# Replacements in a nanobody against Saphexavirus DNA endonuclease I

The target, DNA endonuclease I from Saphexavirus (possibly one domain of it): MNEEWLDIKGYEGLYQISNLGRVKSLSKRVVYSNGSIREVPEKILTPSESTQGYLKVNLFKDKKPKTKYIHKLVYVTFVSEVKEGNQLNHINECKFDNTLANLEEVTAKENINHGTRTMRQAWFNSKPVKAVSVEDGSVKLFPSASQASREGFSRRHISNVCKGKEKTHLGYVWEYLAKDEFLKETSLEESWRVLHE

The starting nanobody, numbered sequentially rather than by an antibody scheme: QVQLQESGGGLVQAGGSLRLSCAASGSISSFYSIGWYRQAPGKLRELVAAIIFNGIPIYADSVKGRFTISRDNAKNTVYLQMNSLKAEDTAVYYCNAERLEGLYFTVYWGQGTQVTVSS

In silico complex, binder last:
Amino acid sequence: MNEEWLDIKGYEGLYQISNLGRVKSLSKRVVYSNGSIREVPEKILTPSESTQGYLKVNLFKDKKPKTKYIHKLVYVTFVSEVKEGNQLNHINECKFDNTLANLEEVTAKENINHGTRTMRQAWFNSKPVKAVSVEDGSVKLFPSASQASREGFSRRHISNVCKGKEKTHLGYVWEYLAKDEFLKETSLEESWRVLHE
Amino acid sequence: QVQLQESGGGLVQAGGSLRLSCAASGSISSFYSIGWYRQAPGKLRELVAAIIFNGIPIYADSVKGRFTISRDNAKNTVYLQMNSLKAEDTAVYYCNAERLEGLYFTVYWGQGTQVTVSS
């Protein structure tokens, strides 16, 4: 694919972006206070890396810098604005490869965090427990008493409260949840259905 | 502790509209889910609509096409636009938020706002 350059929206005459993911500052004339004029040549910008691994550049307009992500500039310039709620994905999983052909717009449904799948499986394969604070009525829902023990609660005392042998444990009233009760207590099942059609 | 405050309930004729608001005391963009449940007298509480993970709206089948959920992250507020209301929509509507804490949920509820649809 031949490299094509287009003006960056809002930076016309100042910066261009290519379909291969390069950003350049265009040549310009600078008039100094003493009246002298200097031609500043065009320059390919060197991107920096965000903490999340995406390439970015600083673009200057009206002496104000703005950070711009290269993958977003490529897509928005050559294709379209990204719809609200959608994200851009690097097809080959290389965040440094901002070639237009490596970018796709995905819905939040398609950009699924595996955490929802893992969470649903953990809850269905376990005996969930509900904790209600005696102080303020706040609720915690755990997939199991074992998971609650990782948060500092005792499996034995949870079981005793659920069985009616104790009234509370660490400030909470505890009960086991049947699977159908759990489904009514959270949005998890509806979220799973929507994310997987 | 997150606090949720509902408003906008009231009495409305069948076929009418209401807009519910839920103001949160903190950022709503970090929740796994924020939205609305309802409970009619003698019935179990049920999910009505929620905005989940990255802004995906979900709706109960009974309200699809009539209700629209939206949010304003700058105001930490979630809205439920209820159109074409029916007597069956009469219930206390609760704002609800779910925070995912690794493998467990912390769940927050508002105090509820009454919606009454007269025929």
């Amino acid at each position: 694919m031949n490299e094509e350059w287009l003006d960056i929206k809002g930076y016309e005459g100042l910066y261009q972006i290519s379909n291969l993911g390069r950003v350049k500052s265009l040549s310009k004339r600078v008039v100094y206070s003493n009246g002298s004029i200097r031609e500043v040549p065009e320059k390919i910008l060197t991107p920096s890396e965000s903490t999340q691994g995406y390439l970015k550049v600083n673009l200057f307009k009206d002496k104000k810098p703005k950070t711009k992500y290269i993958h977003k500039l490529v897509y928005v310039t050559f294709v379209s604005e990204v719809k609200e709620g959608n994200q851009l994905n690097h097809i080959n999983e290389c965040k440094f490869d901002n070639t237009l052909a490596n970018l796709e717009e995905v819905t939040a449904k398609e950009n699924i965090n595996h955490g929802t799948r893992t969470m649903r499986q953990a809850w269905f394969n376990s005996k969930p427990v509900k904790a209600v604070s005696v102080e303020d009525g706040s609720v915690k829902l755990f997939p199991s008493a074992s998971q609650a023990s990782r948060e500092g609660f005792s499996r034995r005392h949870i079981s005793n409260v659920c069985k009616g042998k104790e009234k509370t444990h660490l400030g909470y009233v505890w009960e086991y949840l049947a699977k159908d009760e759990f489904l009514k207590e959270t949005s998890l099942e509806e979220s799973w259905r929507v994310l997987h059609e | 502790q997150v606090q949720l405050q509902e408003s906008g309930g009231g009495l409305v004729q069948a076929g009418g509209s209401l807009r519910l608001s839920c103001a949160a005391s903190g950022s709503i963009s970090s929740f796994y889910s924020i939205g609305w449940y309802r409970q009619a007298p003698g019935k179990l509480r049920e999910l009505v609509a929620a905005i989940i993970f990255n802004g995906i709206p979900i709706y109960a089948d009974s309200v699809k096409g009539r209700f629209t959920i939206s949010r304003d992250n700058a105001k930490n507020t979630v809205y439920l636009q209820m159109n074409s209301l029916k007597a069956e929509d009469t219930a206390v509507y609760y704002c609800n938020a779910e925070r995912l804490e690794g493998l467990y949920f912390t769940v927050y509820w508002g105090q509820g706002t009454q919606v009454t649809v007269s025929s």

All structures and binding effects here are computed rather than measured, and may be mistaken.

1. The first candidate carries F53L and L103F. Binder Phe53, in CDR2, has no stable contact, while Leu103, in CDR3, rests on target Gln147. With these replacements, predicted binding appears unaffected, so the starting design remains the incumbent. Leu53 reaches the target's Ala108, Ile112 and Leu195, and Phe103 adds its Glu93 and Thr118, but touching more residues need not mean more favorable binding.

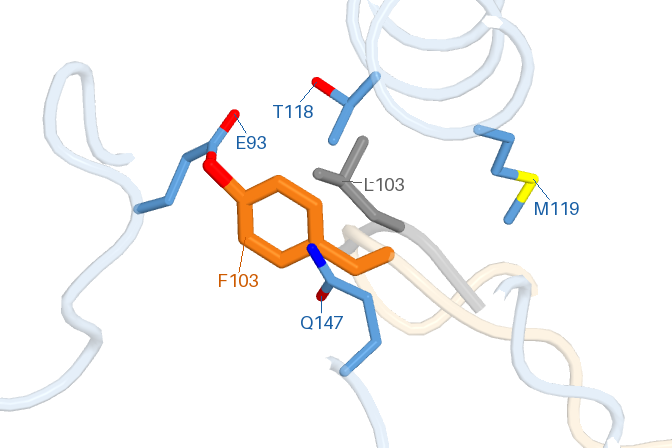
L103F near Glu93, Thr118, Met119 and Gln147, with the old side chain gray, the new orange and target residues blue. Throughout, dashed lines are the polar contacts of just the one model drawn; some don't hold up in repeat predictions, and the text doesn't count them.

2. Next come G102I and F105Q in CDR3. Gly102 grazes target Met119; Phe105 lies against the target's Met119, Thr186 and Leu188 and forms a backbone hydrogen bond with its Leu141. Adding these replacements should make binding much weaker, and the incumbent stays. No reliable pose emerges. Glutamine may suit this largely hydrophobic patch poorly, or the loop may need glycine's flexibility.

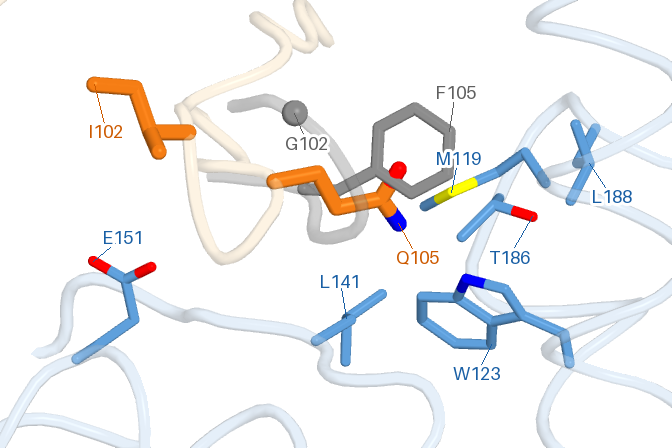
F105Q and G102I near target Met119, Leu141, Thr186 and Leu188.

3. Y32W changes a CDR1 residue resting on target Ser191, and Y104N removes a CDR3 ring lying against the target's Lys140, Phe142 and Glu151. This candidate is probably far looser than the incumbent and is dropped. It cannot be placed confidently. Tryptophan may crowd the helix, or asparagine may be too small to replace tyrosine's broad face.

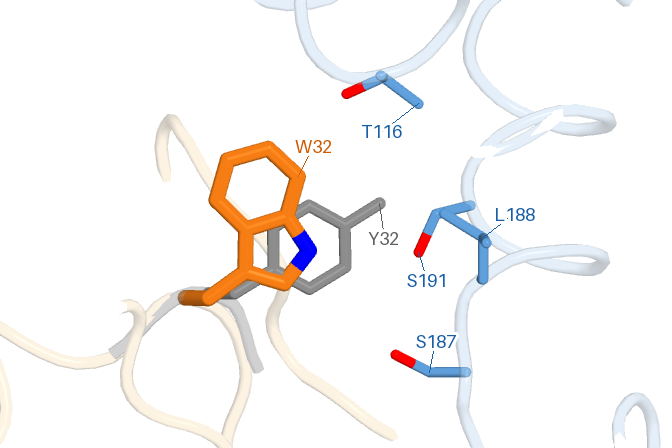
Y32W near target Thr116, Ser187, Leu188 and Ser191.

4. S33D replaces a CDR1 serine hydrogen-bonded to target Ser187, and Y59N a CDR2 tyrosine that brushes target Arg193. The pair probably impairs binding severely and is discarded. The bound arrangement is uncertain. Aspartate may bring an unwelcome charge to an acidic stretch of the target, though Y59N could contribute.

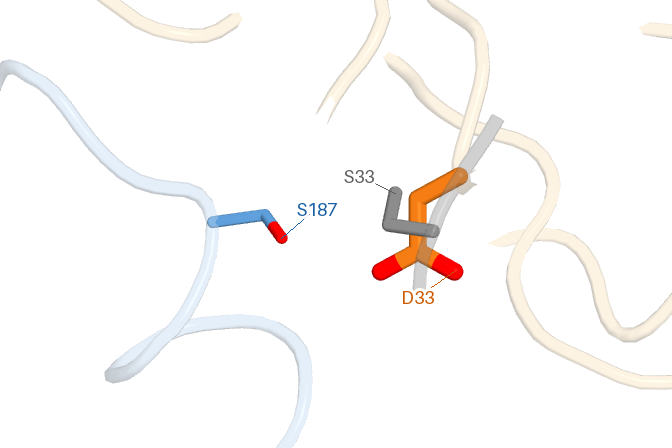
S33D beside target Ser187.

5. This candidate combines Y32L with V107Y. Tyr32 touches target Ser191, while Val107, in CDR3, makes a backbone hydrogen bond to target Val139 and nestles against that residue and Leu141. The predicted verdict is greatly reduced binding, so the incumbent holds. There is no dependable pose. A tyrosine may be too bulky beside the target strand, and losing the ring at 32 may also matter.

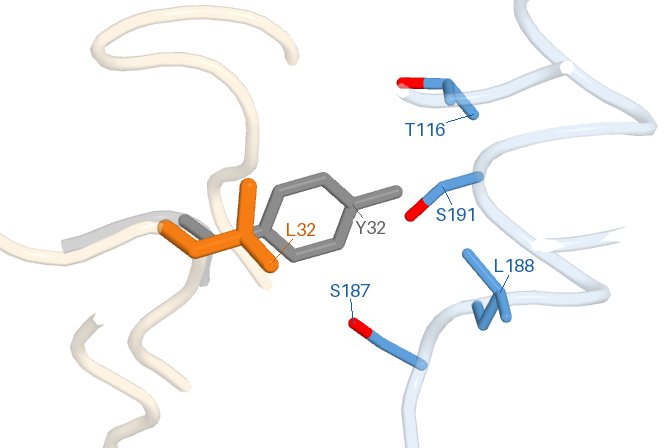
Y32L near target Thr116, Ser187, Leu188 and Ser191.

6. I52L alters a CDR2 contact with target Ser191, and F105H changes the ring lying on the target's Met119, Thr186 and Leu188. The modelled effect on binding is roughly neutral, and neither is kept. Leu52 additionally reaches target Leu195. His105 keeps the backbone bond to target Leu141 but loses the side-chain packing. Gains elsewhere, including a salt bridge from binder Arg45 to target Glu185, may offset that loss.

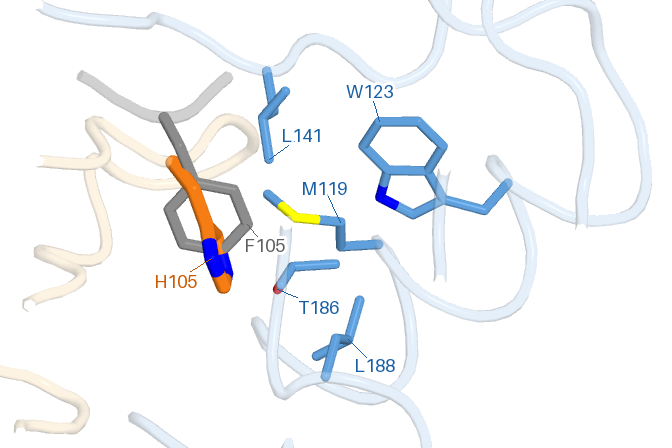
F105H near target Met119, Trp123, Leu141, Thr186 and Leu188.

7. I52T and Y59Q replace an isoleucine against target Ser191 and a tyrosine skimming target Arg193. In their presence, predicted binding appears essentially unchanged, and the incumbent remains. Thr52 still meets Ser191, while Gln59 has no lasting contact. Threonine's similar branched shape may suffice, and the ring at 59 seems dispensable.

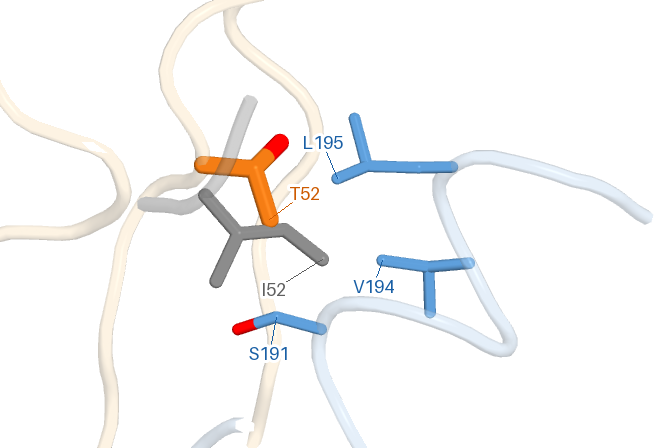
I52T near target Ser191, Val194 and Leu195.

8. E98Q and V107I both lie in CDR3. Glu98 touches the target's Thr186 and Ser187, hydrogen-bonding to the latter's side chain and backbone; Val107 sits against its Val139 and Leu141. Adding these should make binding tighter, and this candidate becomes the incumbent. Gln98 retains the Thr186 contact and the bond to Ser187's backbone. Ile107 keeps the backbone bond to Val139 and leans on Leu141. Removing a negative charge near target Glu185 may help, as may the larger hydrophobic side chain, but their shares cannot be separated.

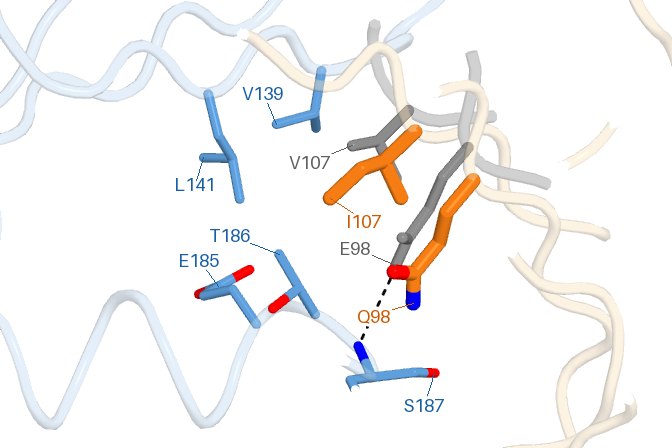
V107I and E98Q near target Val139, Leu141, Glu185, Thr186 and Ser187.

9. L103R replaces a leucine now touching the target's Thr118 and Gln147, and I107D replaces the isoleucine against its Leu141. The candidate is probably much looser than the incumbent and is set aside. No trustworthy pose results. Both replacements put charges where nonpolar side chains were packed, and aspartate beside the hydrophobic strand looks especially costly.

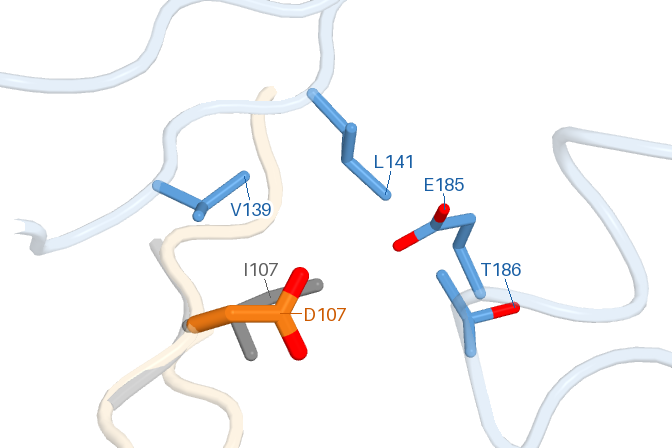
I107D near target Val139, Leu141, Glu185 and Thr186.

10. Here I107D accompanies F53Y. Ile107 contacts target Leu141, and Phe53 now rests on the target's Ile112 and Ser191. Together they probably impair binding greatly, leaving the incumbent in place. Again the pose is unresolved. The shared aspartate is the likeliest cause, although it is never tested alone.

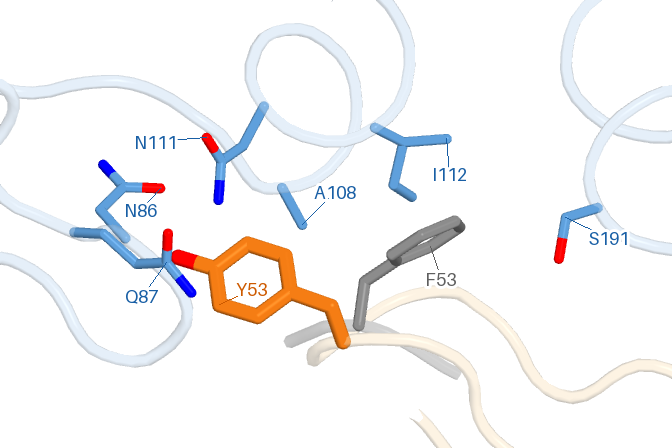
F53Y near target Ala108, Asn111, Ile112 and Ser191.

11. N54I changes a CDR2 residue at the edge of target Ala108, and Q98N shortens the side chain that touches target Thr186 and bonds to Ser187's backbone. The predicted verdict is reduced binding, so neither is carried forward. The pose shifts, Asn98 bonds to Thr186's backbone instead, and Ile54 makes only glancing contacts. Asparagine may be too short to hold the original geometry.

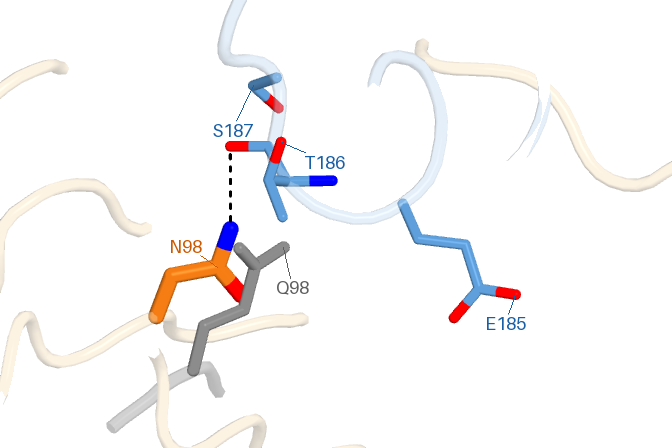
Q98N near target Glu185, Thr186 and Ser187.

12. Y32L is now paired with Q98T. In the incumbent, Tyr32 lies on target Ser187 and hydrogen-bonds to Ser191, while Gln98 engages the target's Thr186 and Ser187. The computed effect on binding is detrimental, and the incumbent stands. Leu32 finds the target's Ile112 and Leu188, but Thr98 scarcely reaches Thr186. The new hydrophobic contacts apparently do not repay the lost hydrogen bonds.

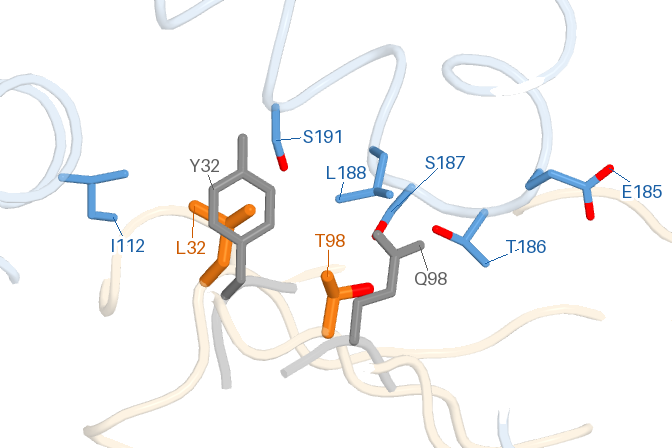
Y32L and Q98T near target Ile112, Thr186, Ser187, Leu188 and Ser191.

13. Q98H replaces the glutamine bonded to target Ser187's backbone, and F105Y adds a hydroxyl to the ring now against the target's Met119, Phe182 and Thr186. With both present, predicted binding appears sharply diminished, and the candidate is dropped. Its placement is unreliable. Histidine may lack glutamine's flexible reach, or the hydroxyl may fit poorly among nonpolar neighbors.

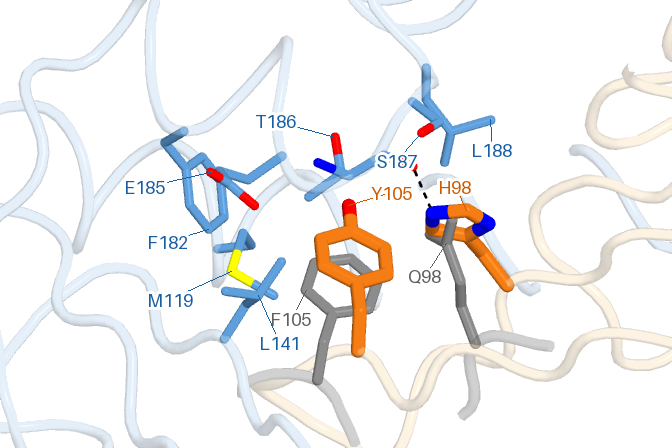
F105Y and Q98H near target Met119, Phe182, Thr186 and Ser187.

14. I52L and F53S change adjacent CDR2 residues. Ile52 touches target Ser191, and Phe53 touches the target's Ile112 and Ser191. Adding them should make binding tighter, and both pass into a new incumbent. Leu52 spans the target's Ile112, Ser191 and Leu195; Ser53 only brushes Ile112, which binder Asn54 now also contacts. Removing the ring may let leucine settle between the helices. Since I52L brought no net gain alongside F105H, its value may depend on context.

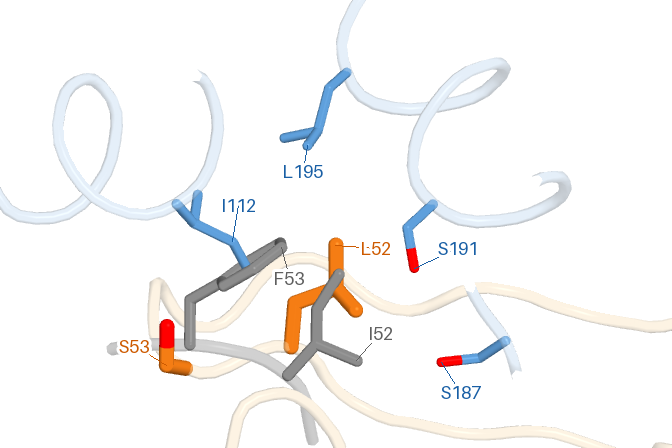
I52L and F53S near target Ile112, Ser187, Ser191 and Leu195.

15. L52K replaces the leucine against the target's Ile112, Ser191 and Leu195, while I107V restores the original residue beside its Val139 and Leu141. This candidate is probably far looser than the incumbent and is not kept. Val107 recovers its earlier contacts, but Lys52 hydrogen-bonds to target Ser187, the pose shifts, and binder Tyr32 loses its bonds to the target's Thr116 and Ser191. Because valine was accommodated before, a charge in leucine's hydrophobic site is the stronger suspect.

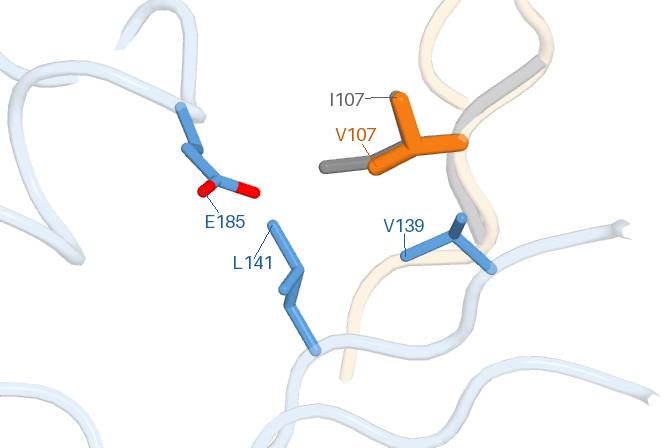
I107V near target Val139, Leu141 and Glu185.

16. L103S shrinks the residue on target Gln147, and F105Y alters the ring on the target's Met119, Thr186 and Leu188. The pair probably impairs binding badly, so the incumbent is retained. The pose moves, and Ser103 makes only faint contacts. Tyr105 keeps its backbone bond but trades target Met119 for Phe182. Both candidates with Tyr105 fare poorly, suggesting that its hydroxyl is hard to accommodate, though each carries a second replacement.

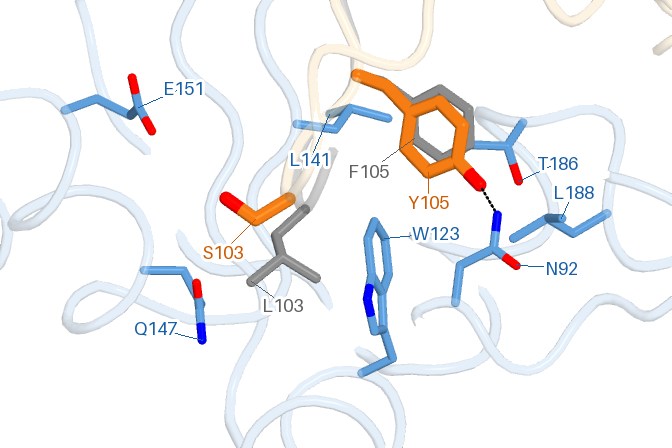
F105Y and L103S near target Leu141, Gln147, Glu151, Thr186 and Leu188.

17. S33L removes the serine bonded to target Ser187, and I56L changes a CDR2 contact with target Val194. The predicted verdict is about unchanged binding, and the incumbent stays. Leu56 keeps the Val194 contact, while Leu33 only skirts the target. Binder Gln98 loses its bond to Ser187, but new bonds from framework Tyr37 to the target's Glu185 and Ser187 may compensate.

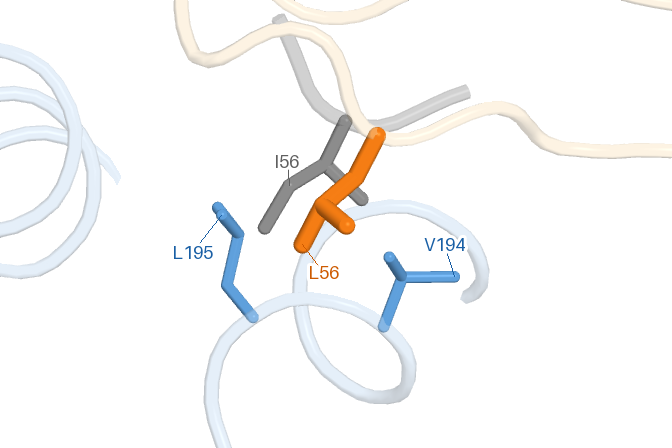
I56L near target Val194 and Leu195.

The best design overall is candidate 14, carrying I52L, F53S, E98Q and V107I. It is predicted to bind far better than the start, with moderate confidence in its modelled interface.

Its sequence: QVQLQESGGGLVQAGGSLRLSCAASGSISSFYSIGWYRQAPGKLRELVAAILSNGIPIYADSVKGRFTISRDNAKNTVYLQMNSLKAEDTAVYYCNAQRLEGLYFTIYWGQGTQVTVSS

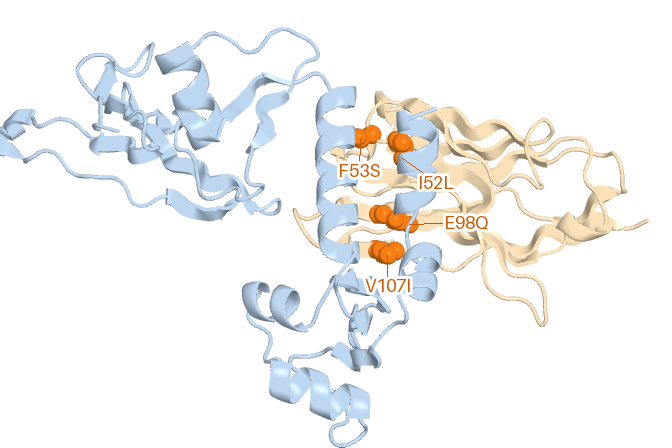
The final complex, with the target pale blue, the binder pale orange and side chains differing from the start as orange spheres.

The predictions favor a binder whose CDR3 runs along the target's Val139–Leu141 strand, held by backbone hydrogen bonds from positions 105 and 107. They favor a branched hydrophobic residue at 107, and phenylalanine at 105 against the target's Met119, Thr186 and Leu188, although histidine is tolerated in one pairing. Tyr104 covers the target's Lys140, Phe142 and Glu151, and position 103 accepts leucine or phenylalanine. At 98, glutamine offers an uncharged side chain long enough to reach target Ser187's backbone.

On the helices, the favored arrangement has binder Tyr32 hydrogen-bonding to the target's Thr116 and Ser191, and Leu52, beside a small Ser53, packing among its Ile112, Ser191 and Leu195. Aliphatic residues at 56 and 58 cover target Val194.

The predictions argue against aspartate at 33 or 107, lysine at 52, arginine or serine at 103, tyrosine at 105 or 107, glutamine at 105, shorter or ring-bearing residues at 98, and giving up Tyr32 or Tyr104. Because every candidate changes two positions, these preferences remain inferences.